The target is PurQ, a subunit of phosphoribosylformylglycinamidine synthase from Koribacter versatilis.

Target sequence: MKFGVLIFPGSNCDHDAHWVLGQVAKQPVTFLWHESHDLENCDAIVVPGGFAYGDYLRTGAIAKFSPVMEAVRKFADKGGLVIGICNGFQILTESGLLPGALLRNEGLKYICKPVNIRVETTDAPFTQGLKKGEVLQVPIGHMEGNYVCDDATLAELKKQDRIVFRYATPDGQITREANPNGSIENIAGICNEGRNVLGMMPHPERASENELGMTDGFRIFESMVGAMAKR

Starting binder sequence: NRIIYLYALMEEFYDLVDEGGPADELEELADEMAELFIELAETLFPSPAYKEYAEANIELSRMFVREAREREAQ

Folding the sequences together gives this model.
Amino acid sequence: MKFGVLIFPGSNCDHDAHWVLGQVAKQPVTFLWHESHDLENCDAIVVPGGFAYGDYLRTGAIAKFSPVMEAVRKFADKGGLVIGICNGFQILTESGLLPGALLRNEGLKYICKPVNIRVETTDAPFTQGLKKGEVLQVPIGHMEGNYVCDDATLAELKKQDRIVFRYATPDGQITREANPNGSIENIAGICNEGRNVLGMMPHPERASENELGMTDGFRIFESMVGAMAKR
Amino acid sequence: NRIIYLYALMEEFYDLVDEGGPADELEELADEMAELFIELAETLFPSPAYKEYAEANIELSRMFVREAREREAQ
Repeated sequence: MKFGVLIFPGSNCDHDAHWVLGQVAKQPVTFLWHESHDLENCDAIVVPGGFAYGDYLRTGAIAKFSPVMEAVRKFADKGGLVIGICNGFQILTESGLLPGALLRNEGLKYICKPVNIRVETTDAPFTQGLKKGEVLQVPIGHMEGNYVCDDATLAELKKQDRIVFRYATPDGQITREANPNGSIENIAGICNEGRNVLGMMPHPERASENELGMTDGFRIFESMVGAMAKR
Repeated sequence: NRIIYLYALMEEFYDLVDEGGPADELEELADEMAELFIELAETLFPSPAYKEYAEANIELSRMFVREAREREAQ
């Protein structure tokens, strides 16, 4: 399974995704520069974190006009696997591949802080290797991923079982205290109608090795590899 | 790990940009970032895409240094 990791000026999580997919998952992986129109026959696309420098470049808005995102949109429309992580989730909402928006709270600072996310559905390539209700420990950054959407969108996400992850306690309780950013209904990740596009705020690429202290995030990438092996 | 160190430099640099920090400190961080970007492009990630990314980040960091020097010259 060949992974393409997008890179943008100022992006900062792309190196981890490339390393994990290539060295830990043992999959073919390449970088795809944001000005490219060619996805190089990748089977799955990773949209990593956006720009490190805040409001100056309006991270999601600039990325959605990049030539590579037009190619990604067409790839996703044909059922290609796409995962957007942290600012990559924001890029997916700004590009129209996922509904809603991610609000920025105060200042952009990166820290590695573990959170717990509960698996809300296994009816997706990203979670088919997991168990519904299972809790994963995965770090977040300081970029506040306050997911918002209108009531109609929220109702549709629930009706179609498109809420993939929610912030939870270690024992799987959905509480306000477990929600680090104020996202509506503790949403930590959603998928599109086709279930081939995932946006999530926690960083699975930083929970993929024993040396990082967390390995639960790697299971999401394993699920993607397993899903493609069935094709 | 040089990747983790690069991330730390990038975060520190852009935090300092947002705070309106001193041009000399920004330049020192930008120079360190540039050395790492070049090293990674020549060693761990030898690809045309990564080279474009490295060059773009180097140029962008130097643009912010120039802006900080302009503010200090006022």

Every structure and outcome here is a computer prediction, with no laboratory measurement behind it.

Carrying Y7F in helix 1 and E52K in helix 3, the binder is predicted to hold the target about as well as the starting design does. One mutation removes a hydroxyl group and the other reverses a charge. Neither binder can be placed reliably on the target, so no contacts can be compared. The starting sequence remains the working design.

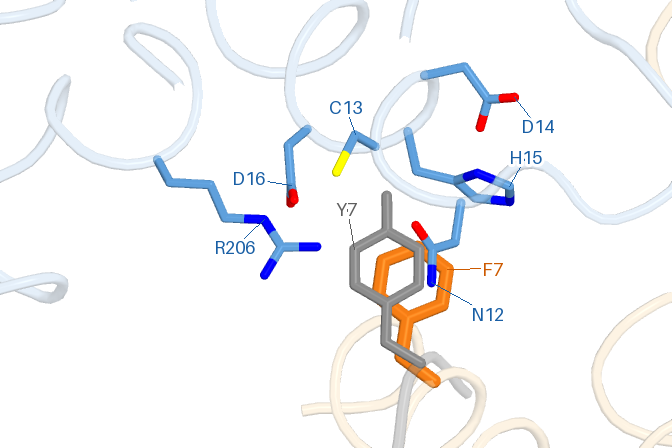
Binder mutation Y7F, with the old side chain in gray, the new one in orange, and target residues including N12, H15 and D16 in blue. Dashes in these pictures mark polar contacts in a single prediction; the text goes by what most predictions agree on, which may be fewer bonds.

The A49M mutant, altered in helix 3, is predicted to be a worse binder than the working design. Methionine needs much more room than alanine, but with the binding mode uncertain for both, crowding is only a guess. A49 stays.

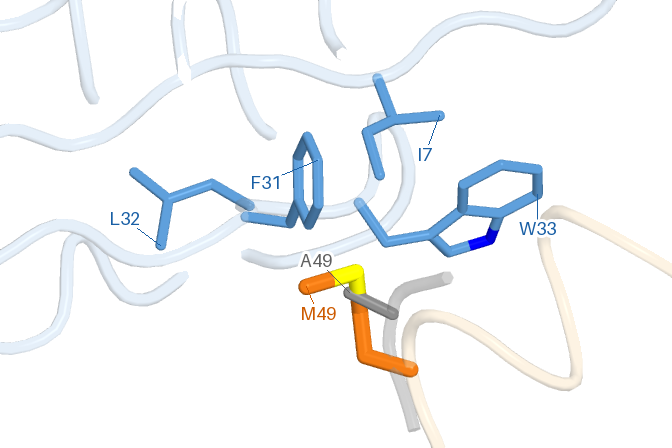
Binder mutation A49M beside target I7, F31, L32 and W33.

Combining L6T and V17W in helix 1 with F45K in a loop brings a loss of predicted affinity. Two hydrophobic side chains become polar or charged, and a third grows much larger. There is still no dependable model of the complex to explain the loss, and all three are set aside.

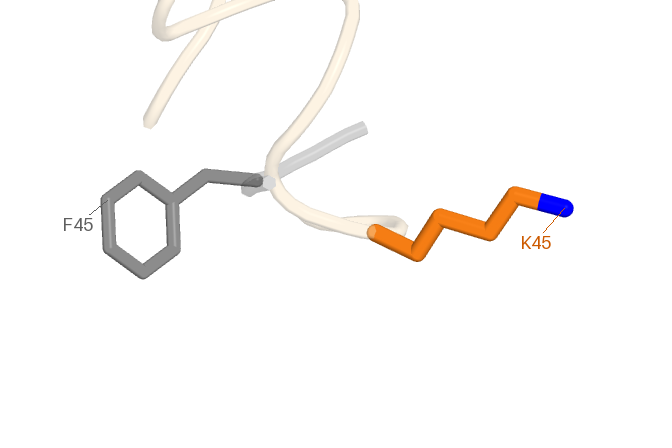
Binder mutation F45K, with the old binder laid onto the new pose and no target residue near enough to draw.

The predicted outcome of I3Y and D18F in helix 1, together with E52K, is an improvement in binding. The binder now takes up a defined position. Its Y3 lies against target H15, D16 and W19 and forms a hydrogen bond with D16, while its F18 meets target Y56 and its K52 rests on target W33. The new rings plausibly suit these aromatic patches, and E52K made little difference alongside Y7F, but no mutation is tested alone. This mutant becomes the working design.

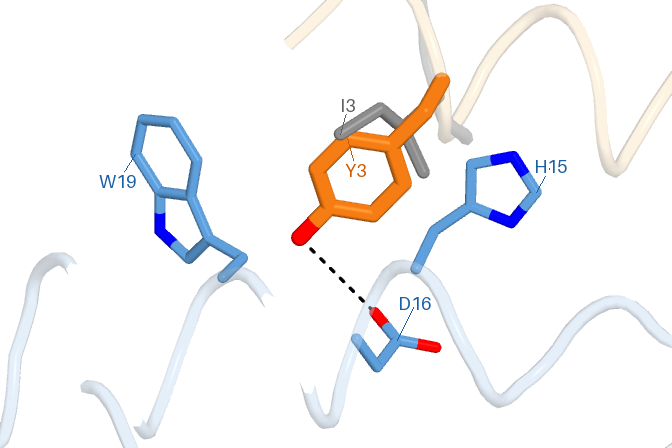
Binder mutation I3Y beside target H15, D16 and W19.

With D15R in helix 1, the binder forms a modelled interaction that roughly matches that of the working design. Binder D15 has no stable partner, whereas the longer arginine reaches target Y53. Binder E11 and Y14 also gain contacts in that target loop, but binder Y3 and L60 lose their packing against target D16 and Y53, respectively. The gains and losses may cancel, and the mutation is not kept.

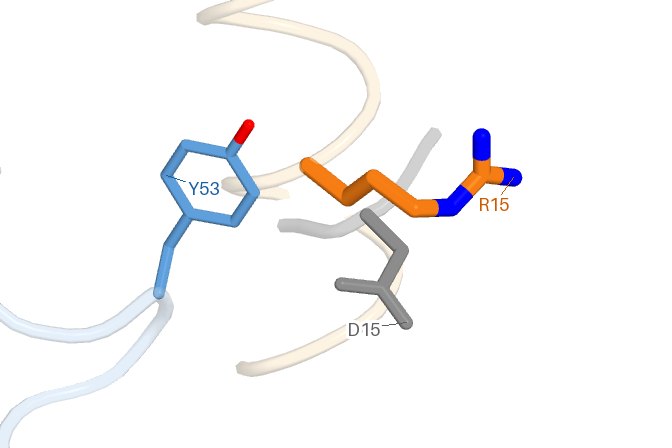
Binder mutation D15R beside target Y53.

The helix 3 mutant N57D is computed to be a far worse binder. N57 forms a hydrogen bond with the backbone of target G10, and with aspartate the binder has no reliable placement. The asparagine amide can donate a hydrogen bond, which a charged carboxylate cannot, so a lost donor or a poorly tolerated charge is the likely cause. N57 is retained.

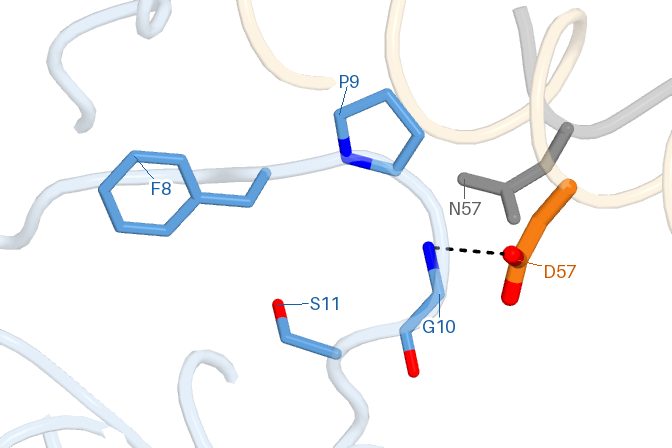
Binder mutation N57D beside target F8, P9, G10 and S11.

Pairing M10L in helix 1 with K52L in helix 3 lowers predicted affinity. In the working design, M10 fits against target N12 and A52, and K52 against target W33, but the mutant's position is uncertain. Branched leucine may lack the reach of either flexible side chain, although the two effects cannot be separated. Neither mutation is kept.

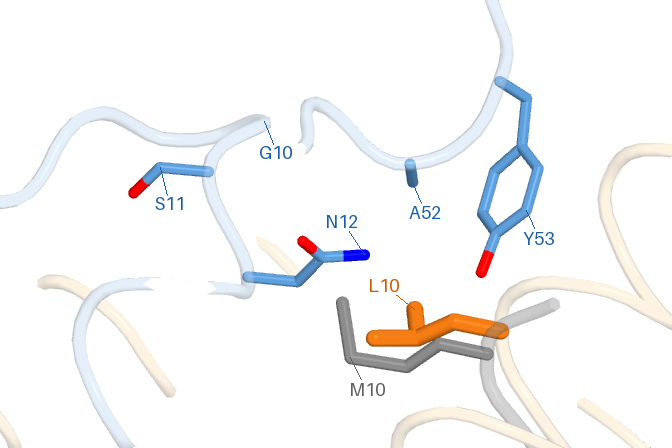
Binder mutation M10L beside target G10, S11, N12, A52 and Y53.

For L44M in helix 2 with Y53L in helix 3, the expected result is weaker binding. Binder L44 only grazes target W19. Binder Y53, by contrast, nestles among target I7, F8, S11, H15 and W33 and forms a hydrogen bond with the S11 backbone. The mutant has no clear binding mode, and removal of the tyrosine's ring and hydroxyl is the likelier reason. The working design is unchanged.

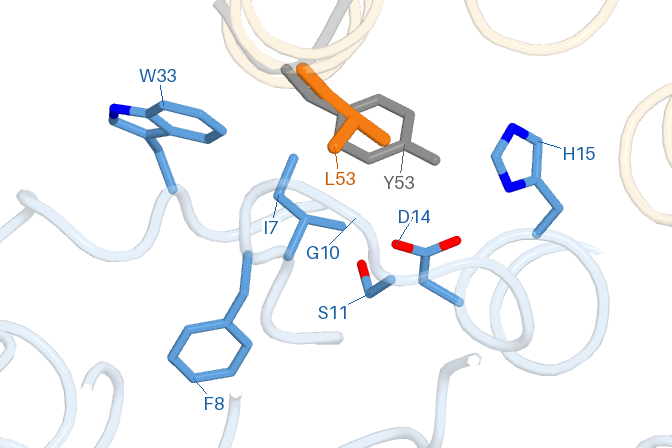
Binder mutation Y53L among target residues including I7, F8, S11, H15 and W33.

Carrying F18N, the binder is predicted to engage the target about as strongly as the working design. Asparagine touches target Y56 as phenylalanine does. Meanwhile binder D15 gains a hydrogen bond to that tyrosine, and binder F64 meets target Y53. A ring therefore seems dispensable at position 18, but without a clear gain F18 stays.

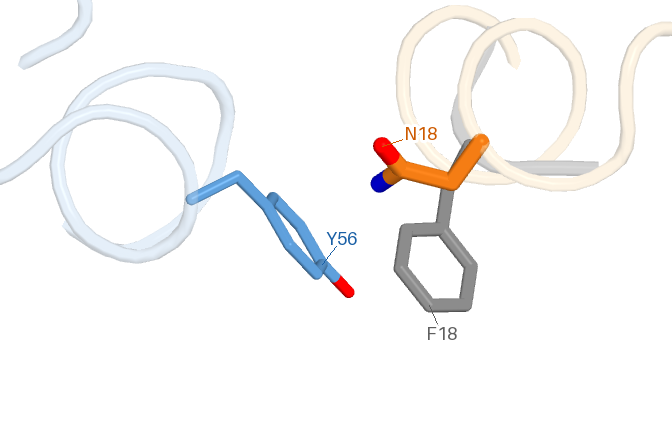
Binder mutation F18N beside target Y56.

The mutant with F18V in helix 1 and A56L in helix 3 is a far worse binder in the prediction. Binder F18 and A56 sit against target Y56 and W33, respectively, and replacing both leaves no trustworthy arrangement of the complex. Since position 18 tolerates asparagine, suspicion falls on leucine crowding target W33, though a poor fit of valine cannot be excluded. Both mutations are dropped.

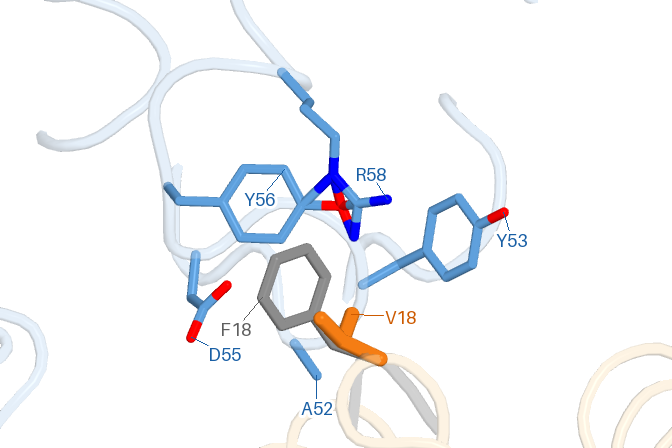
Binder mutation F18V, with the old binder laid onto the new pose, near target residues including Y53 and Y56.

Y7R in helix 1 yields a slight gain in predicted affinity. The tyrosine lies against target N12, H15 and D16, with hydrogen bonds to their backbone and to the D16 side chain. Arginine keeps contact with N12 and D16, making a backbone hydrogen bond to the first and a salt bridge with the second. It also comes close to the like charge of target R206, which may limit the benefit, although binder E11 now pairs with R206. R7 enters the working design.

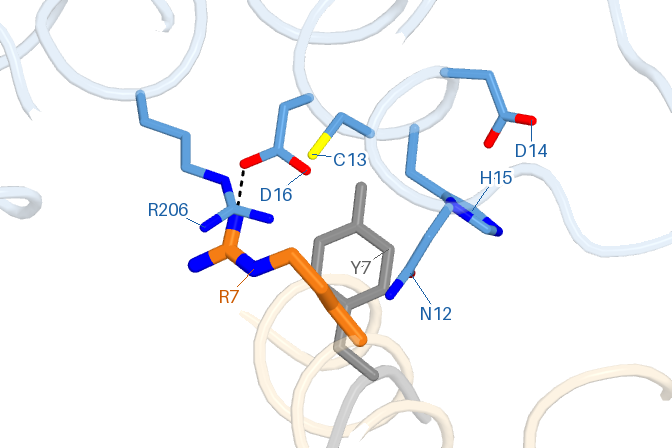
Binder mutation Y7R near target residues including N12, D16 and R206.

The computed effect of R7V on binding is a further slight improvement. Valine gives up the salt bridge and the hydrogen bond and simply rests against target N12 and H15. Relief of the repulsion from target R206 may help, but contacts also shift elsewhere, and they do not readily explain why valine fares better than the earlier tyrosine. V7 is carried forward.

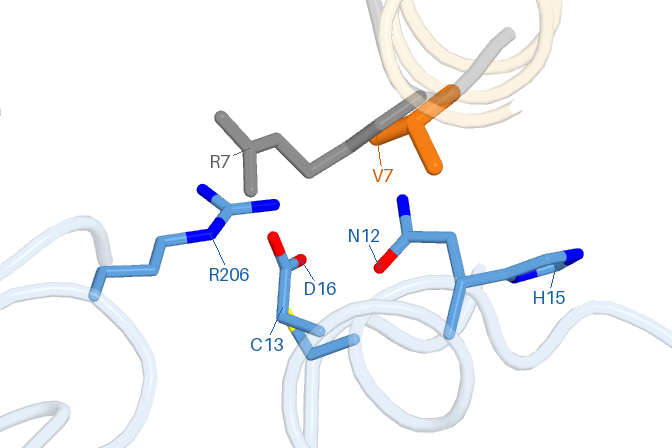
Binder mutation R7V near target N12, C13, H15, D16 and R206.

With L26M in helix 2 and M63K in helix 3, the binder forms a slightly stronger predicted interaction. Position 26 makes no persistent contact with the target before or after, and K63 gives up the contact that M63 has with target Y56. The contacts do not account for the gain. Both mutations join the working design.

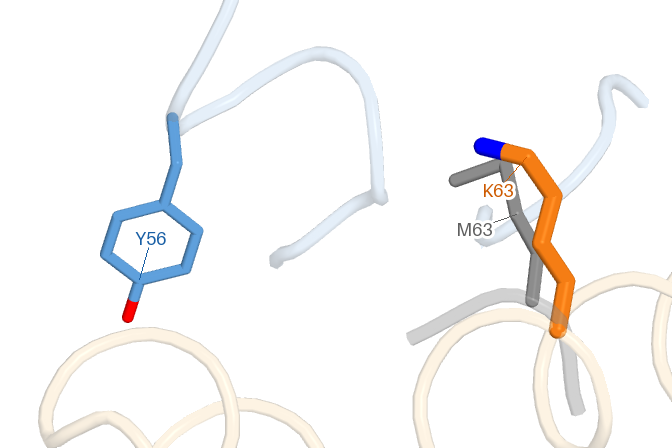
Binder mutation M63K near target Y56.

The mutant combining V7Y and D15R in helix 1 is predicted to be a far better binder than the working design. Where valine touches only target N12 and H15, the restored tyrosine also reaches D16, forming hydrogen bonds with its side chain and with the backbone of N12 and D16. Binder R15 lies against target Y53, and binder E11 gains a hydrogen bond to that residue's backbone. Earlier, D15R alone changed little and replacing Y7 helped slightly, so the benefit appears to depend on context, perhaps on M26 and K63. Both mutations are kept.

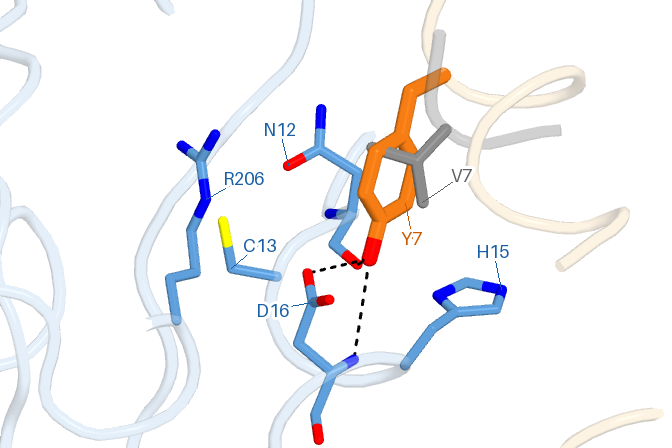
Binder mutation V7Y near target N12, C13, H15, D16 and R206.

S47V, in the loop before helix 3, causes a large loss of predicted affinity. Serine and valine alike only brush target F31, so the local contacts do not explain it. Farther away, binder Y3 loses target W19, and the backbone partners of binder Y7 shift from target N12 and D16 to C13 and D14. Serine often stabilizes the start of a helix, and valine may disturb that geometry and reseat the binder. S47 stays.

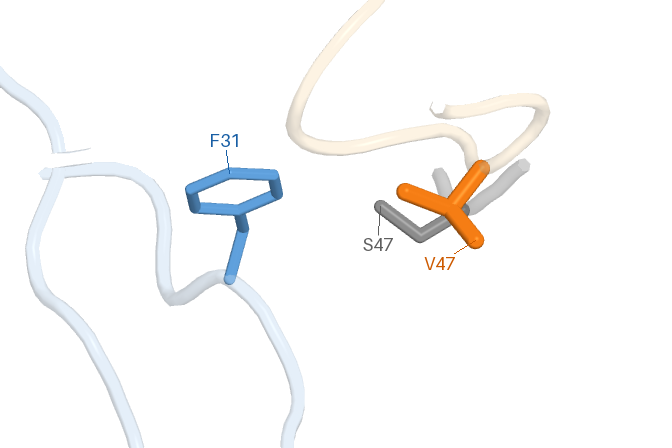
Binder mutation S47V near target F31.

The best design overall carries I3Y, D15R, D18F, L26M, E52K and M63K, with the original tyrosine at position 7. It is predicted to bind far better than the start, and its interface is modelled with moderate confidence.

Final binder sequence: NRYIYLYALMEEFYRLVFEGGPADEMEELADEMAELFIELAETLFPSPAYKKYAEANIELSRKFVREAREREAQ

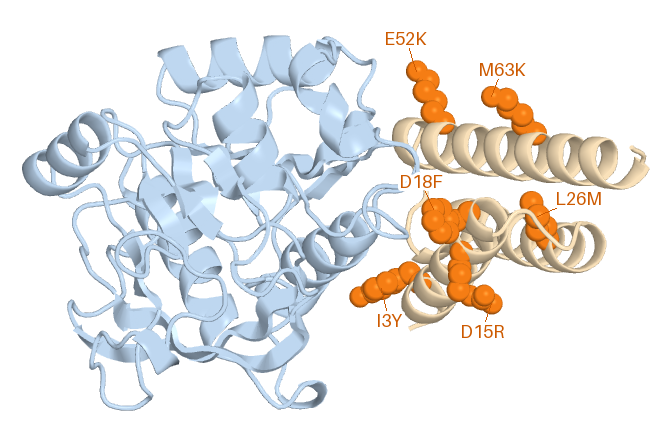
The whole final complex, with the target in pale blue, the binder in pale orange and the side chains that differ from the start as orange spheres.

The predictions favor a binder that presents aromatic side chains and hydrogen bonding groups along helices 1 and 3. In helix 1, Y3 and Y7 cover the helical patch formed by target N12, H15, D16 and W19, although position 7 also accepts arginine or valine. Binder M10 reaches target G10 and A52, while binder E11, Y14, R15 and F18 meet the target loop bearing Y53 and Y56. Asparagine serves about as well as phenylalanine at position 18 in the one setting tested.

In helix 3, the predictions favor a tyrosine at 53 to fit among target I7, F8, H15 and W33, and a neutral amide at 57 to bond with the backbone of target G10. Around target W33, they favor small residues at binder positions 49 and 56 and a long lysine at 52, though the evidence for 52, 53 and 56 comes from combined mutations. The clearest things to avoid are aspartate at binder position 57 and valine in place of the loop serine at 47, each of which alone sharply weakens predicted binding.